Side-chain replacements in a nanobody directed at a DUF2237 domain-containing protein

The starting design was a nanobody of 122 residues that sat mainly against the loops of a DUF2237 domain-containing protein. All structures and outcomes described here were computed by structure prediction rather than measured, and real binding may differ. Residues are numbered sequentially along each chain.

Target sequence: MGTTNTGAKNVLGGQLECCCTSPMTGFHRDGFCNTGPMDIGRHVVCAQVTAEFLAYTRAQGNDLSTPHPPHFPGLRPGDRWCLCADRWAEALRAGVAPPIVLKATHENALRTIKLEDLMRYAIDAPEREPATN

Starting nanobody: EVQLVESGGGLVQPGGSLTLSCAASGFTFPIEVMAWYRQAPGKKRELVAGILRGGTTIYMDSVKGRFTISRDNAKNSVYLQMNSLRAEDTAVYYCAAALNEDLVPLPPLAYWGQGTLVTVSS

Computed backbone of the complex, before any changes:
């Protein structure tokens, strides 16, 4: 498995969890949606990509379907991947954002994405009180 | 052959300005990501600014408001206007290009120039 994930927090304030190792994702290709000074895309959103998202983002110039071995596997619907934060946000504005995993999404995502939006698309949303005042 | 050629580095006084240029050639596909990185002596290479084909930009916090990245998609060129330069901006500046965000900075599919030295000294 990848390197030890010391100190990184997810968007819920807990320890950042693994997003996926098959395909092996992450800016560092260690399965975690970590980030760092060289990560221009901020690959911090752990998403389960859909056919609709893949087609949309490809049309926006972000082709995630074509493999570039050995470093980029090409994604298929259902694969989990550490998406660039701005690409997820772009898809959200277009109504085609894929579901995400909160516990595997790095807190850095909150710099440009509202937690409420991430919660709305979460596969692993925590149990919450019904909407009451 | 894919090449990235930087120019515009040099010696400048604090508070001064420089414009870095990088021309990319030999690509057979559109370049999605162009970026400037820098490496000061004894430090790790760090992102300074990046720009996507559609014009979206990102800047490291310490250069926001002072540096401006731009690109000319027809020429496959990227520029970094550096204003209000400080001694801490001294570094070798590298141009980088990639076919998409998931490839940078993965060496086989991310392309780098040779670097251009910027020295800010009184």
């Amino acid at each position: 498995m990848g390197t030890t994930n010391t100190g990184a927090k997810n968007v819920l304030g807990g320890q950042l969890e693994c997003c996926c190792t098959s395909p092996m994702t992450g800016f560092h290709r260690d399965g975690f949606c970590n980030t760092g000074p060289m990560d221009i895309g901020r690959h911090v959103v752990c998403a389960q990509v859909t056919a609709e998202f893949l087609a949309y983002t490809r049309a926006q110039g972000n082709d995630l379907s074509t493999p570039h071995p050995p470093h980029f596997p090409g994604l298929r619907p259902g694969d989990r991947w550490c998406l660039c934060a701005d690409r997820w946000a772009e898809a959200l504005r277009a109504g085609v954002a894929p579901p995400i995993v909160l516990k595997a999404t790095h807190e850095n995502a909150l710099r440009t994405i509202k937690l409420e939006d991430l919660m709305r698309y979460a596969i692993d949303a925590p149990e919450r009180e019904p909407a009451t005042n | 052959e894919v090449q990235l050629v930087e120019s515009g580095g040099g010696l400048v006084q604090p508070g001064g300005s420089l414009t870095l240029s990088c021309a990319a050639s030999g690509f057979t596909f559109p370049i999605e990501v162009m970026a400037w990185y820098r490496q000061a002596p004894g430090k790790k290479r760090e992102l300074v600014a990046g720009i996507l084909r559609g014009g979206t930009t990102i800047y490291m916090d310490s250069v926001k408001g002072r540096f401006t990245i731009s690109r000319d998609n027809a020429k496959n060129s990227v520029y970094l206007q550096m204003n209000s330069l400080r001694a801490e901006d001294t570094a070798v500046y590298y141009c980088a290009a990639a076919l998409n965000e998931d490839l940078v900075p993965l060496p086989p599919l991310a392309y780098w120039g040779q670097g251009t030295l910027v020295t800010v000294s009184s």

CDR3 supplied most of the interface. Its Glu101 formed a salt bridge with target Arg87, Asp102 hydrogen-bonded to target His43 and Trp81, Leu103 lay against target His68 and Phe72, and Pro105 met target Phe27. Elsewhere in the binder, Glu32 also paired with target Arg87, while Leu47 and Ile58 rested on target Met38 and Ile40, respectively.

In the first trial, serine in place of Glu32 in CDR1 left the nanobody a weaker predicted binder. No reliable pose emerged, perhaps because serine was too short to reach target Arg87. The starting design was kept.

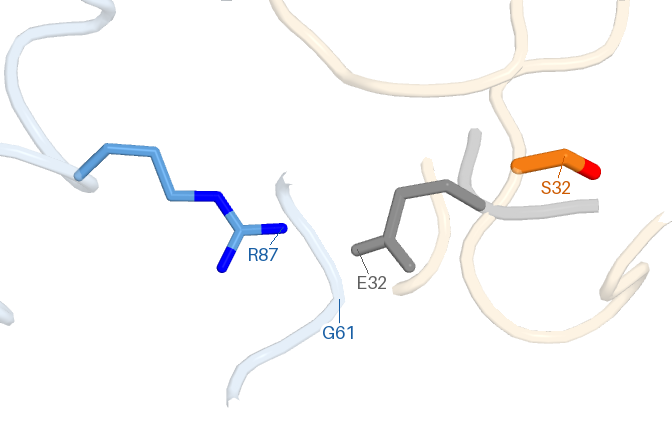
Serine in place of Glu32 near target Gly61 and Arg87, with the old side chain gray, the new one orange and target residues blue. In every panel, a dashed line is a polar contact in that particular model; a bond that most other predictions lack is treated as absent in the text.

Glutamine in place of Glu32, with leucine in place of Ala110 in CDR3, gave a likely better binder, which became the running best. The salt bridge to target Arg87 dwindled to a glancing contact, and binder Leu106 gained packing against target His71. Neither residue at position 110 touched the target steadily. The bridge seemed dispensable, but neither replacement could be credited alone.

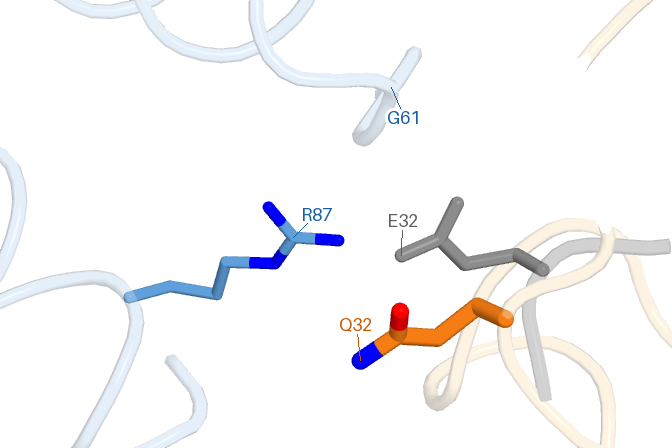
Glutamine in place of Glu32, near target Gly61 and Arg87.

The variant with serine in place of Phe29 in CDR1 and valine in place of Ile58 in CDR2 was predicted to bind more strongly than the running best, and both replacements were carried forward. Binder position 29 made no steady contact before or after. Valine kept the contact with target Ile40 but lost Met38, while binder Glu101 gained packing against target Arg87 and a backbone hydrogen bond to target His43. The two replacements' effects could not be separated.

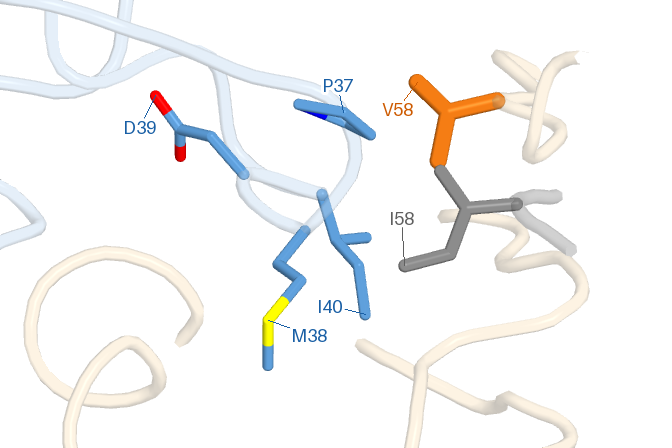
Valine in place of Ile58, near target Met38 and Ile40.

Phenylalanine in place of Val58, with valine in place of Pro105, was expected to be highly detrimental to binding. Phenylalanine still lay against target Ile40, but valine only grazed target Phe27, where proline had packed, and Arg29. Either added bulk or lost packing could have been responsible, and neither replacement was kept.

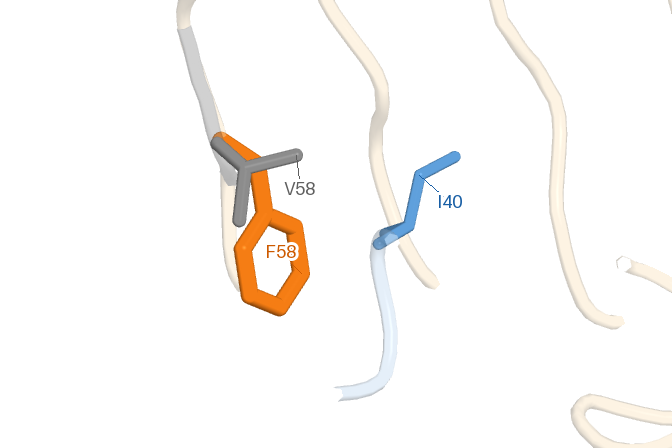
Phenylalanine in place of Val58 beside target Ile40, with the old binder laid onto the new pose.

Against the target, the form with asparagine in place of Asp102 was predicted to perform worse than the running best. Aspartate had hydrogen-bonded to target Asn62, Trp81 and the backbone of Cys84, whereas the asparagine side chain bonded to target His43 and Trp81. Since asparagine still found partners and is similar in size, the missing negative charge may have mattered.

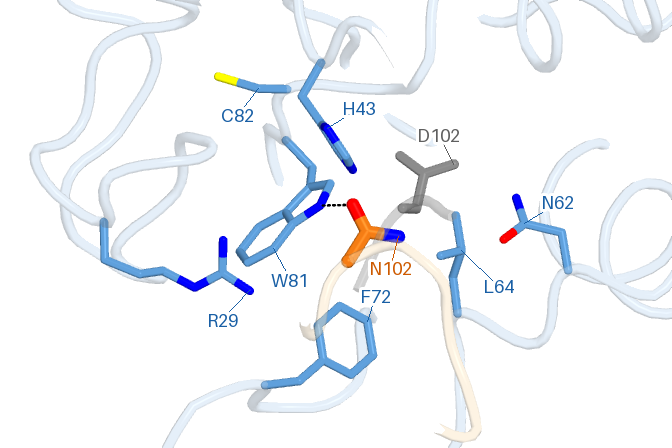
Asparagine in place of Asp102, among target Arg29, His43, Asn62 and Trp81.

Aspartate in place of Asn100 in CDR3 left a much weaker predicted binder, with no dependable pose. Asparagine had hydrogen-bonded to target Asn62 and the backbone of Asp63. Aspartate lacks the amide's hydrogen-bond donor, and its charge may have been repelled by target Asp63.

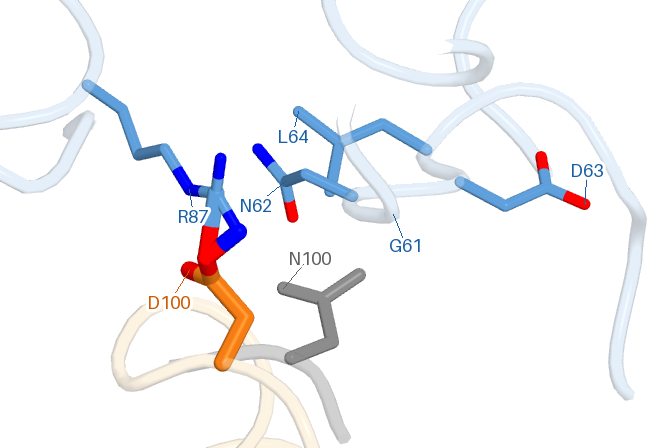
Aspartate in place of Asn100, near target Asn62 and Asp63.

Phenylalanine in place of Val58, this time alone, gave a likely far poorer binder than the running best. Valine had fitted against target Ile40, but the variant could not be placed with confidence. The ring was therefore sufficient for a large predicted loss, plausibly through crowding of this target loop.

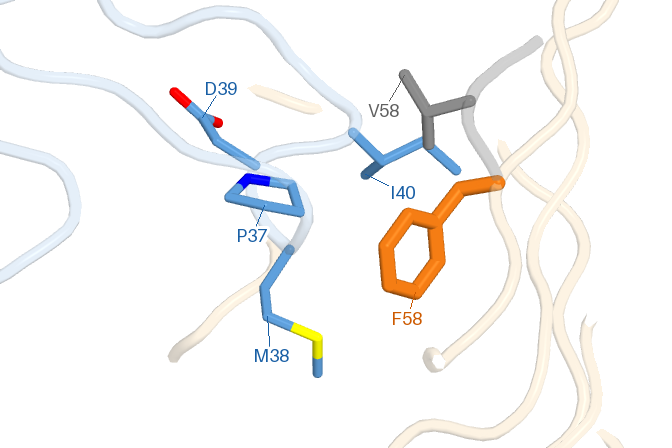
Phenylalanine in place of Val58, beside target Pro37 to Ile40.

With tyrosine in place of Asn100, the nanobody was predicted to bind far less strongly than the running best, and its pose was uncertain. A bulky ring probably could not reproduce the small amide's bonds to target Asn62 and Asp63. Together with the aspartate result, this suggested a need for the amide itself.

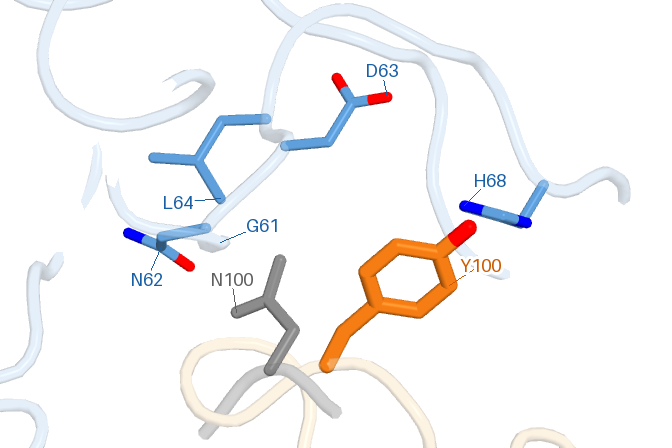
Tyrosine in place of Asn100, near target Asn62, Asp63 and His68.

Asparagine in place of Pro105 was likely detrimental to binding. It still packed against target Phe27 and added a hydrogen bond to that residue's backbone, but binder Glu101 and Asp102 lost packing against target Arg87 and Leu83, respectively. Proline's rigid ring may have helped to hold CDR3 in shape.

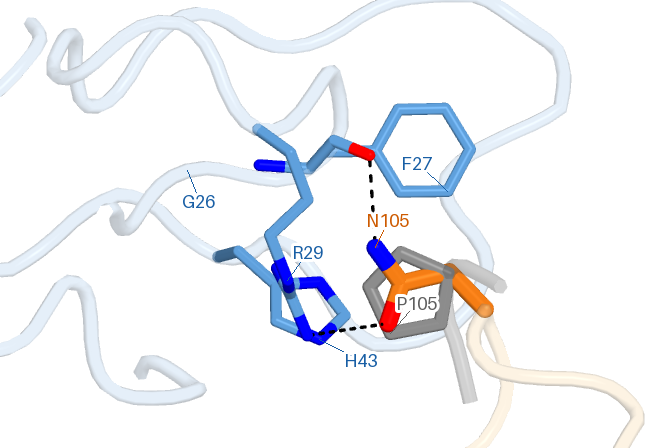
Asparagine in place of Pro105, near target Phe27 and Arg29.

The form with proline in place of Glu101 performed far worse in prediction than the running best and had no reliable pose. Glutamate had supplied a salt bridge to target Arg87, packing against target Gly41 and Cys84, and a backbone hydrogen bond to target His43. Proline lacks both the charge and the backbone amide hydrogen, and it may also have distorted the loop.

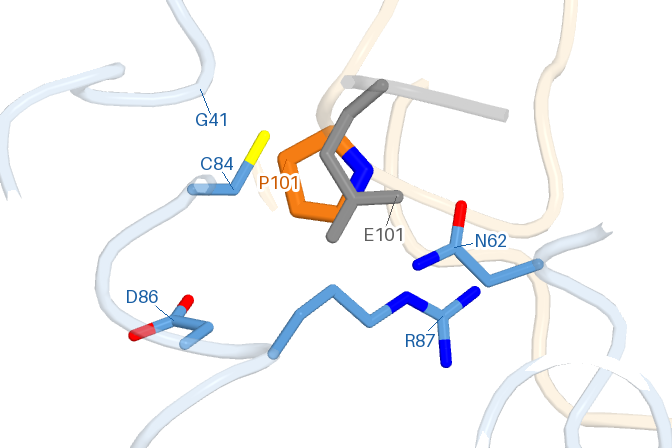
Proline in place of Glu101, near target Gly41, Cys84 and Arg87.

Tyrosine in place of Leu103 left the nanobody a stronger predicted binder and was carried forward. Leucine had lain against target Leu64 and Phe72. Tyrosine kept the Phe72 contact and both packed against and hydrogen-bonded to target His68, so a ring with a polar tip appeared to suit this aromatic patch. Nearby contacts also shifted, with binder Leu109 reaching target His71 and binder Glu101 losing its backbone bond to target His43.

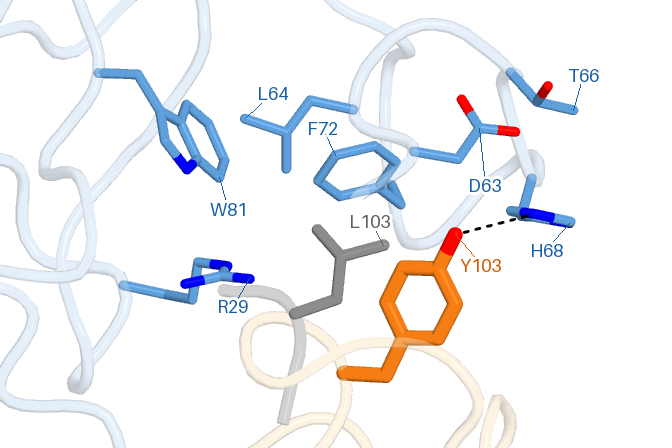
Tyrosine in place of Leu103, among target Leu64, His68 and Phe72.

Serine in place of Gln32, with asparagine in place of Tyr103, gave a likely much poorer binder than the running best, without a trustworthy pose. Glutamine had by then been hydrogen-bonding to target Arg87, and tyrosine had engaged target His68 and Phe72. Both shorter side chains may have fallen out of reach, although their shares of the loss were unknown.

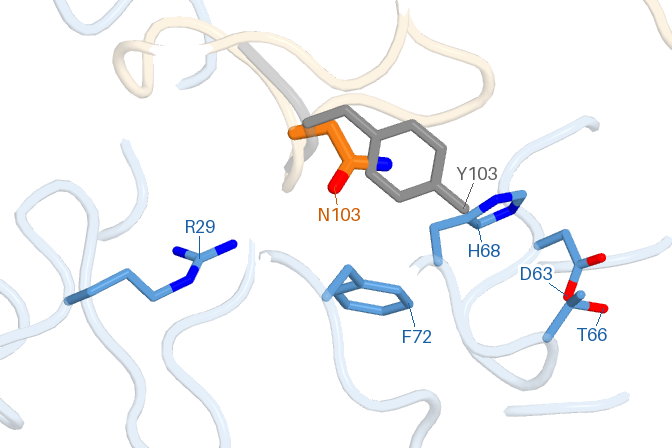
Asparagine in place of Tyr103, near target His68 and Phe72.

The variant with glutamine in place of Glu101 and tryptophan in place of Leu106, both in CDR3, was predicted to bind less strongly than the running best. Glutamine stayed against target Cys84 but lost the salt bridge to target Arg87. Tryptophan kept leucine's contact with target His71 and added one with target Arg29. The lost bridge was a plausible cause, though not an isolated one.

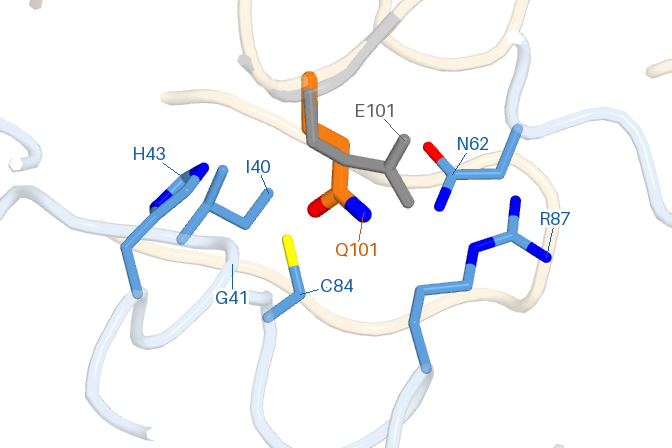
Glutamine in place of Glu101, near target Cys84 and Arg87.

Leucine in place of Pro107 in CDR3 was likely neutral for binding. Neither side chain made steady contact with the target, which may explain the tolerance. Proline was retained.

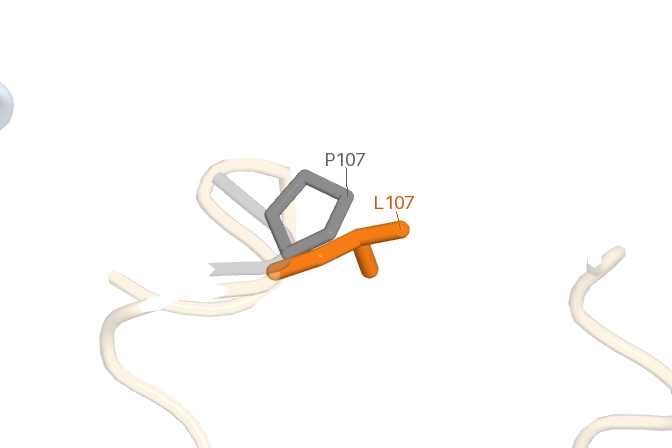
Leucine in place of Pro107, with no target residue close enough to be drawn.

Against the target, the form with glycine in place of Asp102 was expected to perform far worse than the running best. Aspartate had hydrogen-bonded to target His43 and Trp81 and, through its backbone, to target Arg29. Glycine merely brushed Arg29 and His43. The lost bonds, and perhaps a looser loop, probably accounted for the decline.

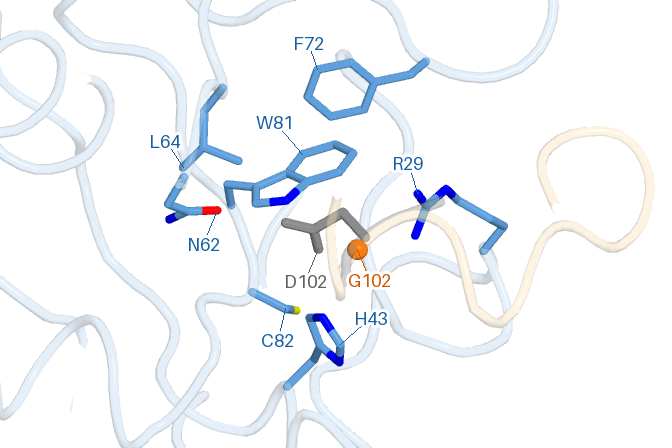
Glycine in place of Asp102, among target Arg29, His43 and Trp81.

Glycine in place of Val58 left a stronger predicted binder, which became the running best. Packing against target Ile40 gave way to faint contact with target Pro37, Met38 and Ile40, while binder Val104 came to rest on target Phe27. Removing the side chain may have let the nanobody settle better, consistent with the poor outcome for phenylalanine.

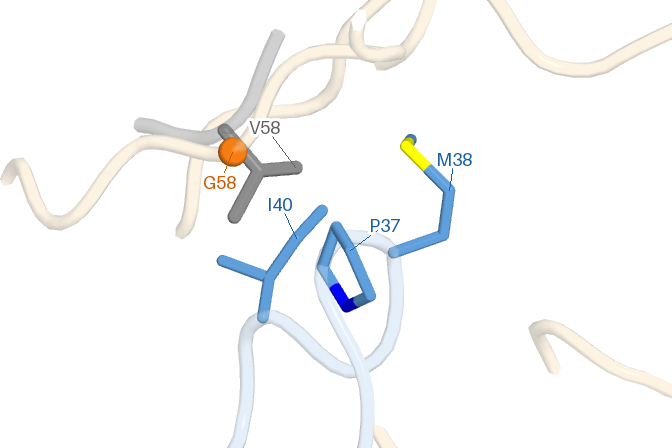
Glycine in place of Val58, near target Pro37, Met38 and Ile40.

Tyrosine in place of Gln32 gave a likely poorer binder than the running best and was not kept. The ring lay against target Arg87 but lacked glutamine's hydrogen bond to it, suggesting that packing was an inadequate substitute.

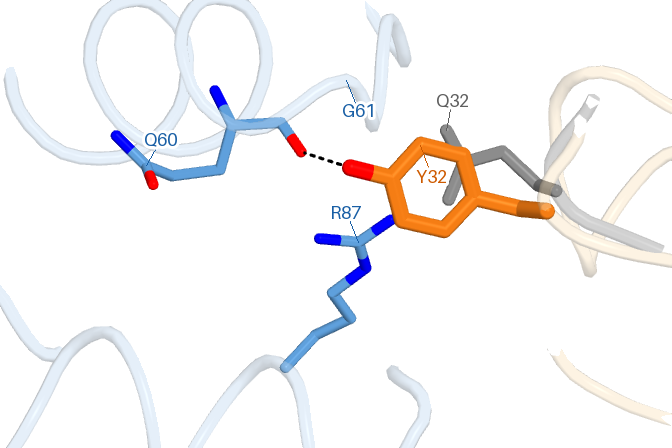
Tyrosine in place of Gln32, near target Gln60, Gly61 and Arg87.

The best design overall differed from the start by Ser29, Gln32, Gly58, Tyr103 and Leu110. It was predicted to bind far better than the starting nanobody, and its interface was modelled with confidence.

Final nanobody: EVQLVESGGGLVQPGGSLTLSCAASGFTSPIQVMAWYRQAPGKKRELVAGILRGGTTGYMDSVKGRFTISRDNAKNSVYLQMNSLRAEDTAVYYCAAALNEDYVPLPPLLYWGQGTLVTVSS

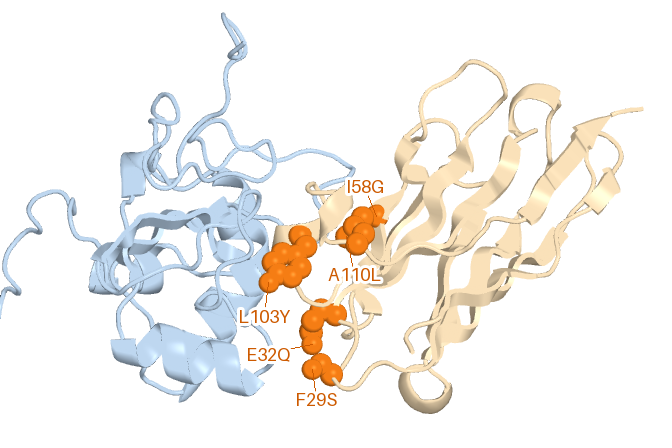
The whole final complex, with the target pale blue, the binder pale orange and side chains that differ from the start shown as orange spheres.

Against this target, the predictions favored an interface carried by CDR3. They preferred a small amide at binder position 100 for target Asn62 and Asp63, an acid at 101 for target Arg87, and aspartate at 102 for target His43 and Trp81. Tyrosine at 103 suited target His68 and Phe72, and proline at 105 suited target Phe27, while binder Leu106, Pro108 and Leu109 gathered around target His71. Outside CDR3, the favored design had a hydrogen-bonding glutamine at 32 and minimal bulk at 58, with binder Leu47 and Leu52 covering target Met38 and Ile40. The predictions disfavored serine or tyrosine at binder position 32, a large ring at 58, an acid or a ring at 100, proline at 101, loss of the acid at 102 and asparagine at 105.